# Reshaping an antibody against a heavy-metal-associated domain

The target is a heavy-metal-associated domain-containing protein from Acidobacteriota, possibly a single domain of it, and the binder is an antibody Fv.

Target sequence: MRENVVTRLIAPEVVCDGCVNSIKKALSNIKGISKIDVEIQTKTVTIEHSPEITKGQISKALEEIGYSTQ

Starting design: VH: EVQLVESGGGLVKPGGSLKLSCAASGFTFSDYEMSWVRQTPEKRLEWVAMISKDGSQKYYPDSVKGRFTISRDNAKNTLYLQMSSLRSEDTAMYYCARNNGMGYFDYWGQGTLVTVSS VL: DIQMTQSPASQSASLGESVTITCLASQTVFDDLAWYQQKPGKSPQLLIYAADKLADGVPSRFSGSGSGTKFSFKISSLQAEDFVSYYCQQYFPRRRTFGGGTKLEIK

Backbone model:
């Protein structure tokens, strides 16, 4: 049995509520993601996901819609 | 009712500067993200600036980044666009627009014309 | 950036007919698409948001549909005041982009 993992990324380009919406929509299409939180003040994207999802896959999905990650 | 009234447009030479204002009324200004959208003589619509509710977050397309600065004064219910290093391709009608929070513009002002010409 | 390809650029039609305008996005914008009407000498006005939801006060003869990359805007039973310009706009990524517009002309 695999426990979910929490990944945190900094996305400096998150500036608005529309940015939050776009990130949630893009990441929700990835099978294995269960929870997405986006905080504008800290530019932090927090993702709860199954272990087979990698940080690299999440970062790539964000970059494809225009959000660089750290 | 929601009103957005732009001012400050005019004729300016290339390389010049201009500051636009937008007076907002009929809604709680500080509850809304705001944008500037321009319409070129060819009738193309281009988004050019966005500012968060408290003014702390600003965003621009590459075409104007470094040349335009959006700002707001929530105490005066006023949105601003400082334009510098103006080019002929910046000639357009500039609209103040209220962002609904998701990225579409539910109210627009009447526009103020900026002409950049020698 | 997501390119929005709007077609046709112009369309002729008669009173009482229906017309359909199309916007294609270069990549998925999910349902984050708006339609605007612009009368000559006026600013754009929101008609539709979220691909298919009418803005307040917009007559029901206007409708929208689609998701992902392909979107349609339809006006049923054209009235004289409908012969103006229309624009789509995507708002999925942080960079909002507009279609090139469609001018609707009376035959």
């Amino acid at each position: 049995m695999r426990e979910n993992v929490v990944t945190r990324l900094i996305a400096p380009e998150v500036v608005c509520d529309g940015c939050v919406n776009s990130i949630k929509k893009a990441l929700s299409n990835i099978k294995g993601i269960s929870k997405i939180d986006v905080e504008i003040q800290t530019k932090t994207v927090t993702i709860e996901h199954s272990p087979e999802i990698t940080k690299g896959q999440i970062s790539k999905a964000l970059e494809e819609i225009g959000y660089s990650t750290q | 009712e929601v009103q957005l009234v732009e001012s400050g447009g005019g004729l300016v030479k290339p390389g010049g500067s201009l500051k636009l204002s937008c007076a907002a009324s009929g809604f709680t200004f500080s509850d809304y993200e705001m944008s500037w959208v321009r319409q070129t003589p060819e009738k193309r619509l281009e988004w050019v600036a966005m500012i968060s509710k408290d003014g702390s977050q600003k965003y621009y397309p590459d075409s104007v980044k470094g040349r335009f600065t959006i700002s707001r004064d929530n105490a005066k219910n006023t949105l601003y666009l400082q334009m510098s290093s103006l080019r002929s391709e910046d000639t357009a009608m500039y609209y103040c627009a209220r962002n609904n929070g998701m990225g579409y513009f539910d109210y627009w002002g009447q526009g103020t014309l900026v002409t950049v010409s020698s | 950036d997501i390119q929005m390809t709007q077609s046709p650029a112009s369309q002729s039609a008669s009173l009482g007919e229906s017309v359909t305008i199309t916007c294609l996005a270069s990549q998925t914008v999910f349902d984050d698409l708006a339609w605007y009407q612009q009368k000559p000498g006026k600013s754009p006005q929101l008609l539709i948001y979220a691909a298919d939801k009418l803005a307040d006060g917009v007559p029901s003869r206007f409708s929208g549909s689609g998701s992902g990359t392909k979107f349609s805007f339809k006006i049923s039973s054209l009235q004289a005041e409908d012969f103006v310009s229309y624009y789509c706009q995507q708002y999925f990524p942080r960079r909002r982009t507009f279609g090139g517009g469609t001018k609707l002309e009376i035959k």

Residues are numbered sequentially along each chain, not by an antibody scheme. Binder residues are labeled VH or VL, and all others belong to the target. Every structure and outcome here is a computed prediction, not a laboratory measurement.

The starting design sits across a target helix and its neighboring loops. In CDR-H3, VH Gly101 forms a backbone hydrogen bond with Gly18, while VH Met102 lies against Asp17 and Asn21. VH Glu33 and VH Gln57 meet the loop residues Cys16 and Val15, respectively.

CDR-L1 surrounds Lys25, with VL Phe30 alongside it and VL Asp31 and VL Asp32 forming salt bridges. In CDR-L3, VL Phe92 covers Ser22, Lys25 and Ala26, and VL Arg94 reaches Glu13, Gly66 and Tyr67. This design is the first reference, and any mutant that outperforms the reference replaces it.

## 1. VH Q57V and VH Y59I

Modeling suggests that, with VH Q57V and VH Y59I, the binder gains a great deal of affinity. Both positions lie in CDR-H2. VH Gln57 rested against Val15, whereas valine meets both Val15 and Glu13. VH Tyr59 only grazed Val15, and isoleucine instead brushes Glu13.

Elsewhere, VH Met102 adds contact with Gly18, and VL Arg94 trades its hydrogen bond to the Gly66 backbone for bonds to the backbones of Glu13 and Ile65. Compact, branched side chains may let this target loop settle closer, though neither mutation can take the credit alone. This mutant becomes the reference.

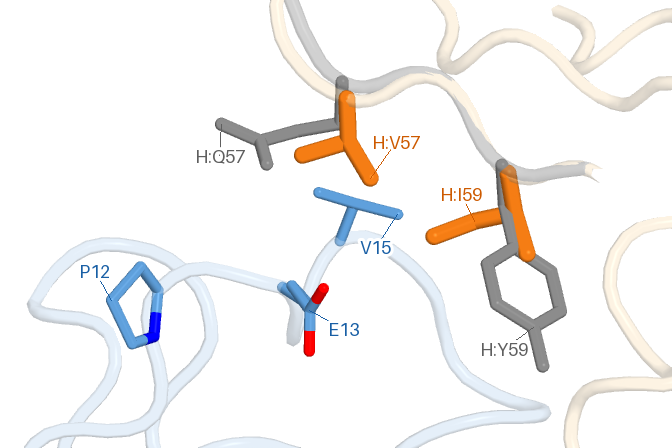
VH Q57V and VH Y59I near Pro12, Glu13 and Val15, with the old binder overlaid on the new pose, old side chains gray, new ones orange and target residues blue. Dashes in these pictures mark polar contacts in a single prediction; the text goes by what most predictions agree on, which may be fewer bonds.

## 2. VL D32E

For VL D32E, predicted binding is lower. Glutamate keeps the aspartate's salt bridge to Lys25 and adds a hydrogen bond to Ser22. However, VH Met102 loses contact with Asn21, and VL Arg94 no longer lies against Glu13. The charge is unchanged, so the extra methylene may be nudging the partners out of register. The reference stays.

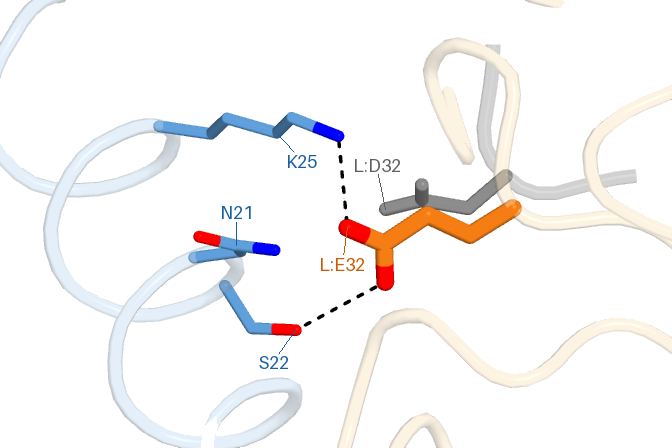
VL D32E beside Asn21, Ser22 and Lys25.

## 3. VH I59V and VL F92L

Predicted binding with VH I59V and VL F92L worsens sharply. In the reference, VH Ile59 only skims Glu13, but VL Phe92 spans Ser22, Lys25, Ala26 and Ile65 and hydrogen-bonds to Ser22 through its backbone.

The mutant cannot be placed reliably on the target, so there are no new contacts to read. Losing a broad ring that bridges two helices is a plausible cause, but the shorter VH side chain may also contribute. Neither mutation is kept.

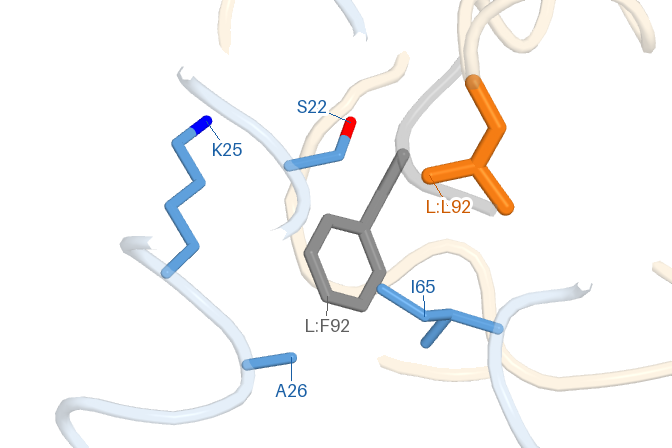
VL F92L with Ser22, Lys25, Ala26 and Ile65.

## 4. VH V57L and VL F92W

If VH V57L and VL F92W are made, binding is likely to be much poorer. Leucine at VH 57 gives up valine's contact with Glu13 and hardly reaches Val15. Tryptophan at VL 92 covers the same residues as phenylalanine but lacks the backbone hydrogen bond to Ser22. VL Arg94 also loses its bonds to the Glu13 and Ile65 backbones.

Both replacements are larger, and either could hold the backbones too far apart for hydrogen bonding. The pair is set aside.

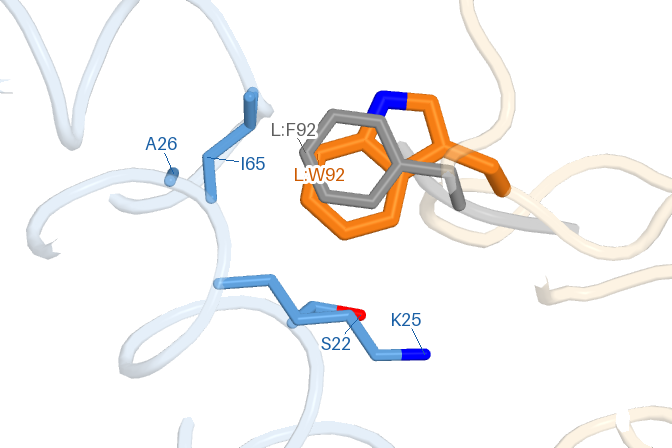
VL F92W with Ser22, Lys25, Ala26 and Ile65.

## 5. VH M102L

Modeling suggests that VH M102L costs the binder affinity. Methionine lies along Asp17, Gly18 and Asn21, while leucine retains only Asp17. Although both are hydrophobic, methionine's flexible, unbranched chain can probably follow the helix surface in a way that the shorter, forked leucine cannot. Methionine stays.

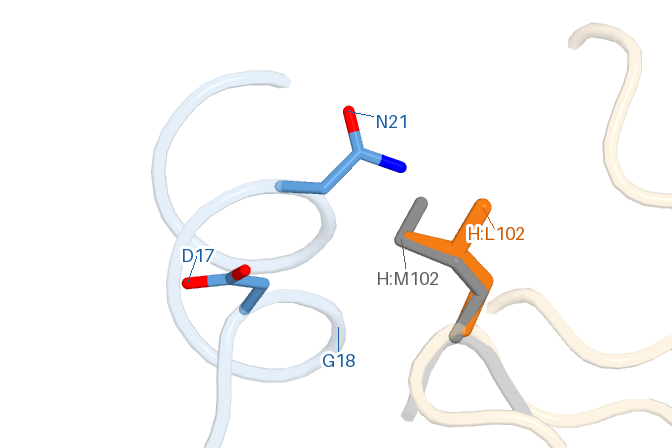
VH M102L beside Asp17, Gly18 and Asn21.

## 6. VL R94N

For VL R94N, predicted binding is higher. Arginine stretched to Glu13 and hydrogen-bonded to its backbone. Asparagine gives up that reach but keeps the backbone bond with Ile65 and the contacts with Gly66 and Tyr67, and it adds a hydrogen bond to the Gly66 backbone.

A short amide seems to suit this loop, perhaps because it offers a polar partner at close range without a long, flexible chain to immobilize. VL R94N joins the two CDR-H2 mutations in the new reference.

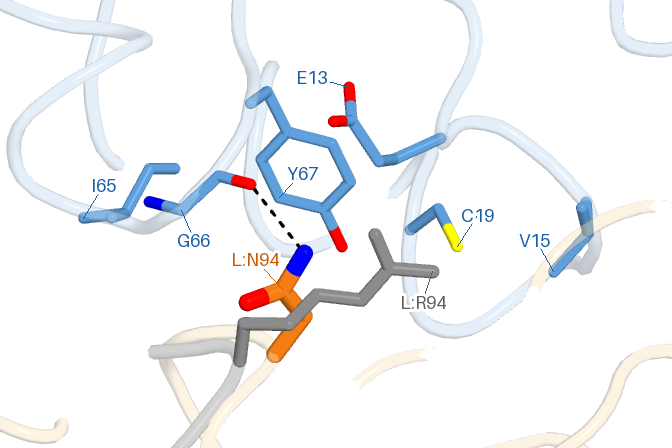
VL R94N among Glu13, Val15, Ile65, Gly66 and Tyr67.

## 7. VL P93R and VL R95A

Predicted binding with VL P93R and VL R95A falls steeply. VL Pro93 rested against Ile65, while VL Arg95 had no persistent contact with the target. No dependable pose emerges for the mutant.

A charged side chain may be a poor neighbor for the hydrophobic Ile65, or VL Arg95 may support the binder's own loop. The paired change cannot separate these possibilities, and both mutations are dropped.

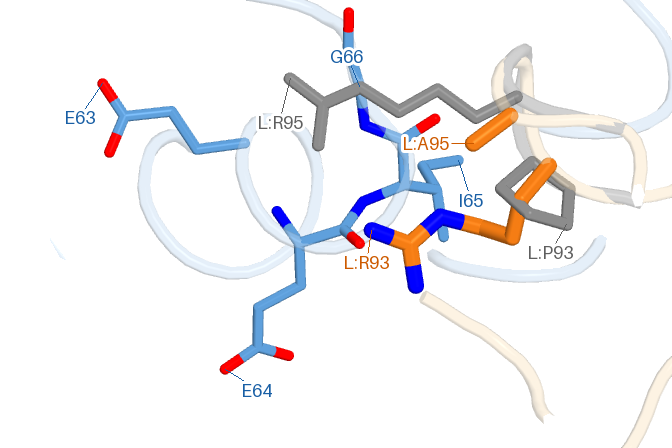
VL P93R and VL R95A overlaid on the earlier design's pose, near Glu63, Glu64, Ile65 and Gly66.

## 8. VH M102L

If VH M102L is made in the reference that now carries VL Asn94, binding is likely to be far poorer. Leucine again touches Asp17 but lets go of Gly18 and Asn21. These are the same losses as in mutant 5, so they do not explain the larger penalty. The reference is unchanged.

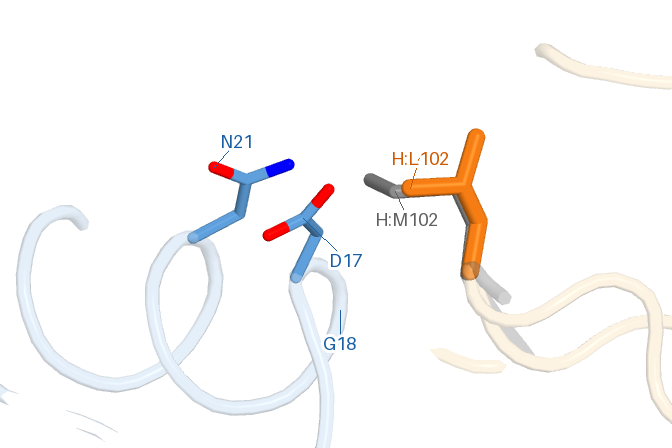
VH M102L with Asp17, Gly18 and Asn21.

## 9. VL D32E

Modeling suggests that VL D32E, on this same reference, causes a large loss of affinity. The Lys25 salt bridge survives and the Ser22 hydrogen bond reappears, but VH Met102 again parts from Asn21. A local gain in VL thus appears to come at the expense of packing in VH. Aspartate is retained.

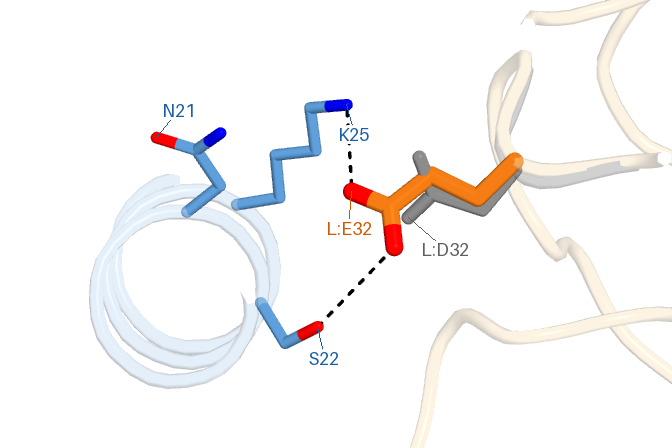
VL D32E near Asn21, Ser22 and Lys25.

## 10. VL F30L

For VL F30L, predicted binding is much lower. The phenylalanine in CDR-L1 lies against Lys25, and with leucine the complex has no trustworthy arrangement. An aromatic face can cradle the hydrocarbon stem of a lysine and interact with its charge, so leucine's hydrophobicity alone may be insufficient. The ring stays.

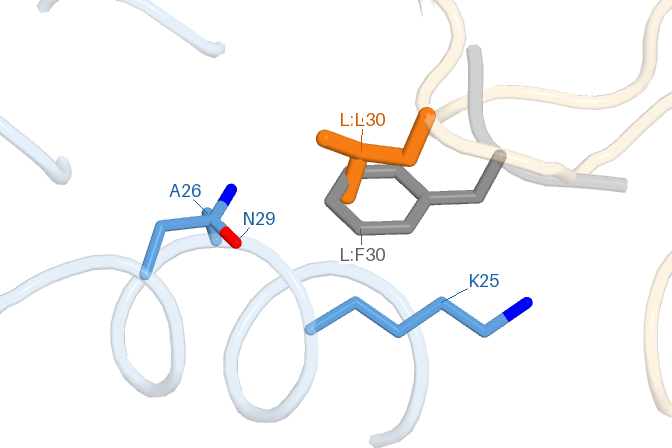
VL F30L beside Lys25, Ala26 and Asn29.

## 11. VH G101L

Predicted binding with VH G101L deteriorates severely. Glycine forms a backbone-to-backbone hydrogen bond with Gly18, whereas the leucine mutant finds no convincing placement. Two glycines can approach very closely, and a bulky side chain probably obstructs that approach or distorts CDR-H3. Glycine is kept.

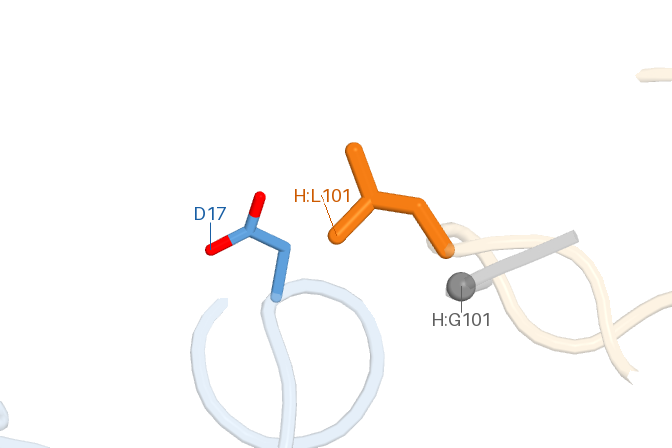
VH G101L overlaid on the earlier design's pose, next to Asp17.

## 12. VL P93F

If VL P93F is made, binding is likely to be better. Proline touched only Ile65, while phenylalanine extends across Glu64 as well. Next door, VL Asn94 gains a hydrogen bond to Tyr67.

The ring presumably covers more of the nonpolar surface at this helix end, and removing proline may let the loop adjust. Proline itself is therefore not required, which mutant 7 had left open. This mutant becomes the reference.

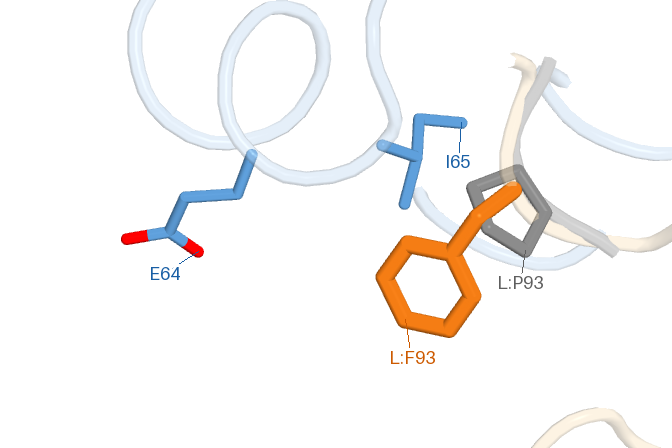
VL P93F with Glu64 and Ile65.

## 13. VL D32E

Modeling suggests that VL D32E lowers affinity when VL Phe93 is present. As before, glutamate holds Lys25 and reaches Ser22, while VH Met102 loses Asn21. The same trade across different references strengthens the inference that side-chain length matters here. The mutation is not adopted.

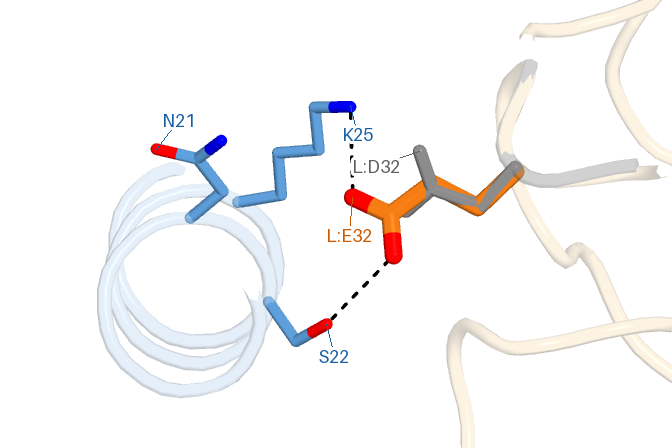
VL D32E alongside Asn21, Ser22 and Lys25.

## 14. VH I59Y

For VH I59Y, which restores the starting residue, predicted binding is lower. Isoleucine by now sits against Glu13. Tyrosine keeps that contact and adds a hydrogen bond to the Gly66 backbone, and VH Glu33 gains contact with Cys16. However, VL Asn94 loses its hydrogen bond to Tyr67.

The long phenol may intrude on the loop that VL Asn94 already engages. This single change supports isoleucine in the present setting, and the reference keeps it.

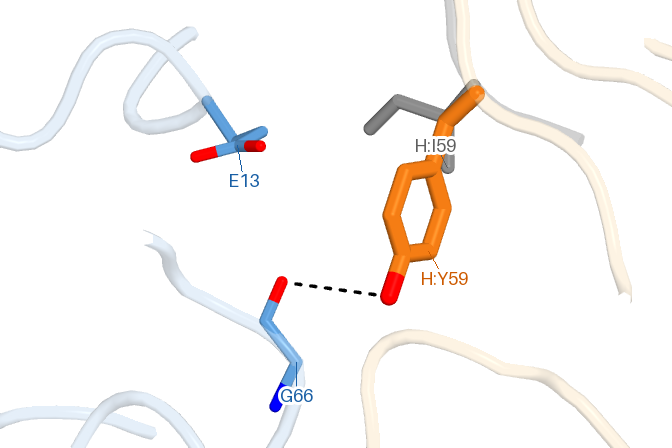
VH I59Y with Glu13 and Gly66.

## 15. VH M102L

Predicted binding with VH M102L worsens in the VL Phe93 background. Methionine's spread over Asp17, Gly18 and Asn21 once more shrinks to Asp17 alone. The remodeled CDR-L3 does not appear to make up for that loss, so methionine remains.

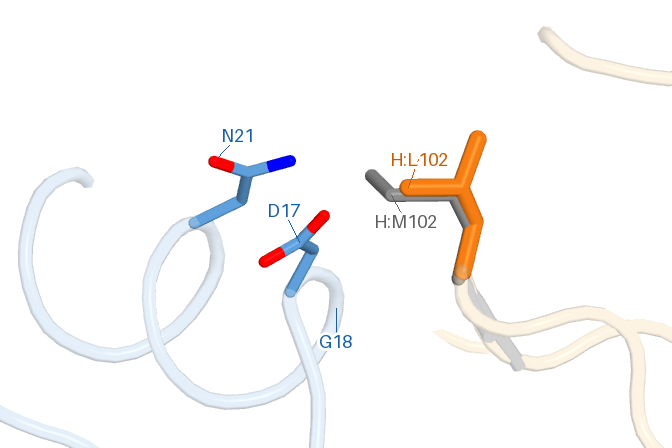
VH M102L near Asp17, Gly18 and Asn21.

## 16. VH M102L and VL D32E

If VH M102L and VL D32E are made together, binding is likely to be poorer. Each behaves as it does alone: leucine loses Gly18 and Asn21, while glutamate keeps Lys25 and adds Ser22. Neither appears to rescue the other, and the reference stands.

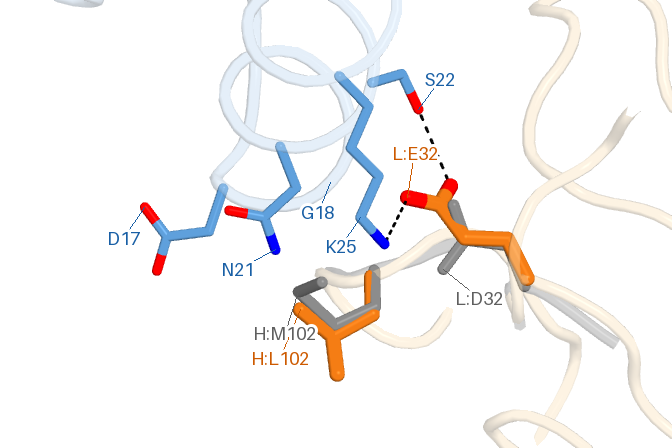
VH M102L and VL D32E with Asp17, Gly18, Asn21, Ser22 and Lys25.

## The resulting design

The best design is mutant 12, which carries VH Q57V, VH Y59I, VL R94N and VL P93F. It is predicted to bind far better than the starting design, and its interface is modeled with confidence.

Final design: VH: EVQLVESGGGLVKPGGSLKLSCAASGFTFSDYEMSWVRQTPEKRLEWVAMISKDGSVKIYPDSVKGRFTISRDNAKNTLYLQMSSLRSEDTAMYYCARNNGMGYFDYWGQGTLVTVSS VL: DIQMTQSPASQSASLGESVTITCLASQTVFDDLAWYQQKPGKSPQLLIYAADKLADGVPSRFSGSGSGTKFSFKISSLQAEDFVSYYCQQYFFNRRTFGGGTKLEIK

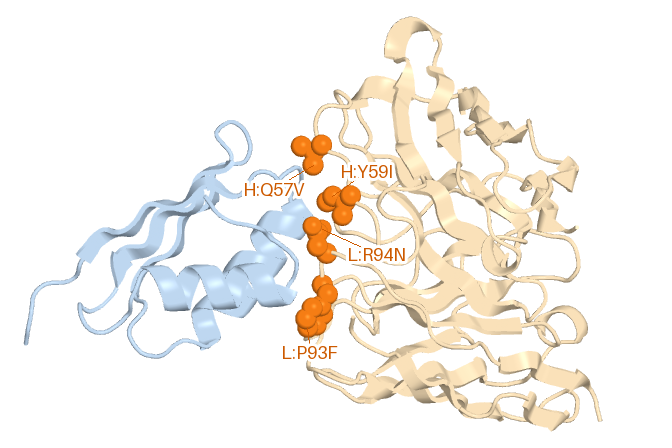
The whole final complex, with the target pale blue, the binder pale orange and side chains that differ from the start as orange spheres.

## What this target wants from a binder

Along the helix from Asp17 to Ala26, the predictions favor a close fit: glycine at VH 101 against Gly18, flexible methionine at VH 102, and phenylalanine at VL 30 beside Lys25. Acidic residues at VL 31 and VL 32 pair with that lysine, with the shorter aspartate preferred at VL 32. Phenylalanine at VL 92 bridges to Ile65, although its replacements appear only alongside other mutations.

Around Glu64 to Tyr67, the predictions favor an aromatic ring at VL 93 and a short amide at VL 94. Near Glu13 and Val15, they favor compact, branched hydrophobes, namely valine at VH 57 and isoleucine at VH 59.

They argue against bulk at VH 101, leucine at VH 102 or VL 30, glutamate at VL 32 and tyrosine at VH 59. On this surface, even a conservative swap can weaken predicted binding, and a new hydrogen bond may not repay the contacts lost around it.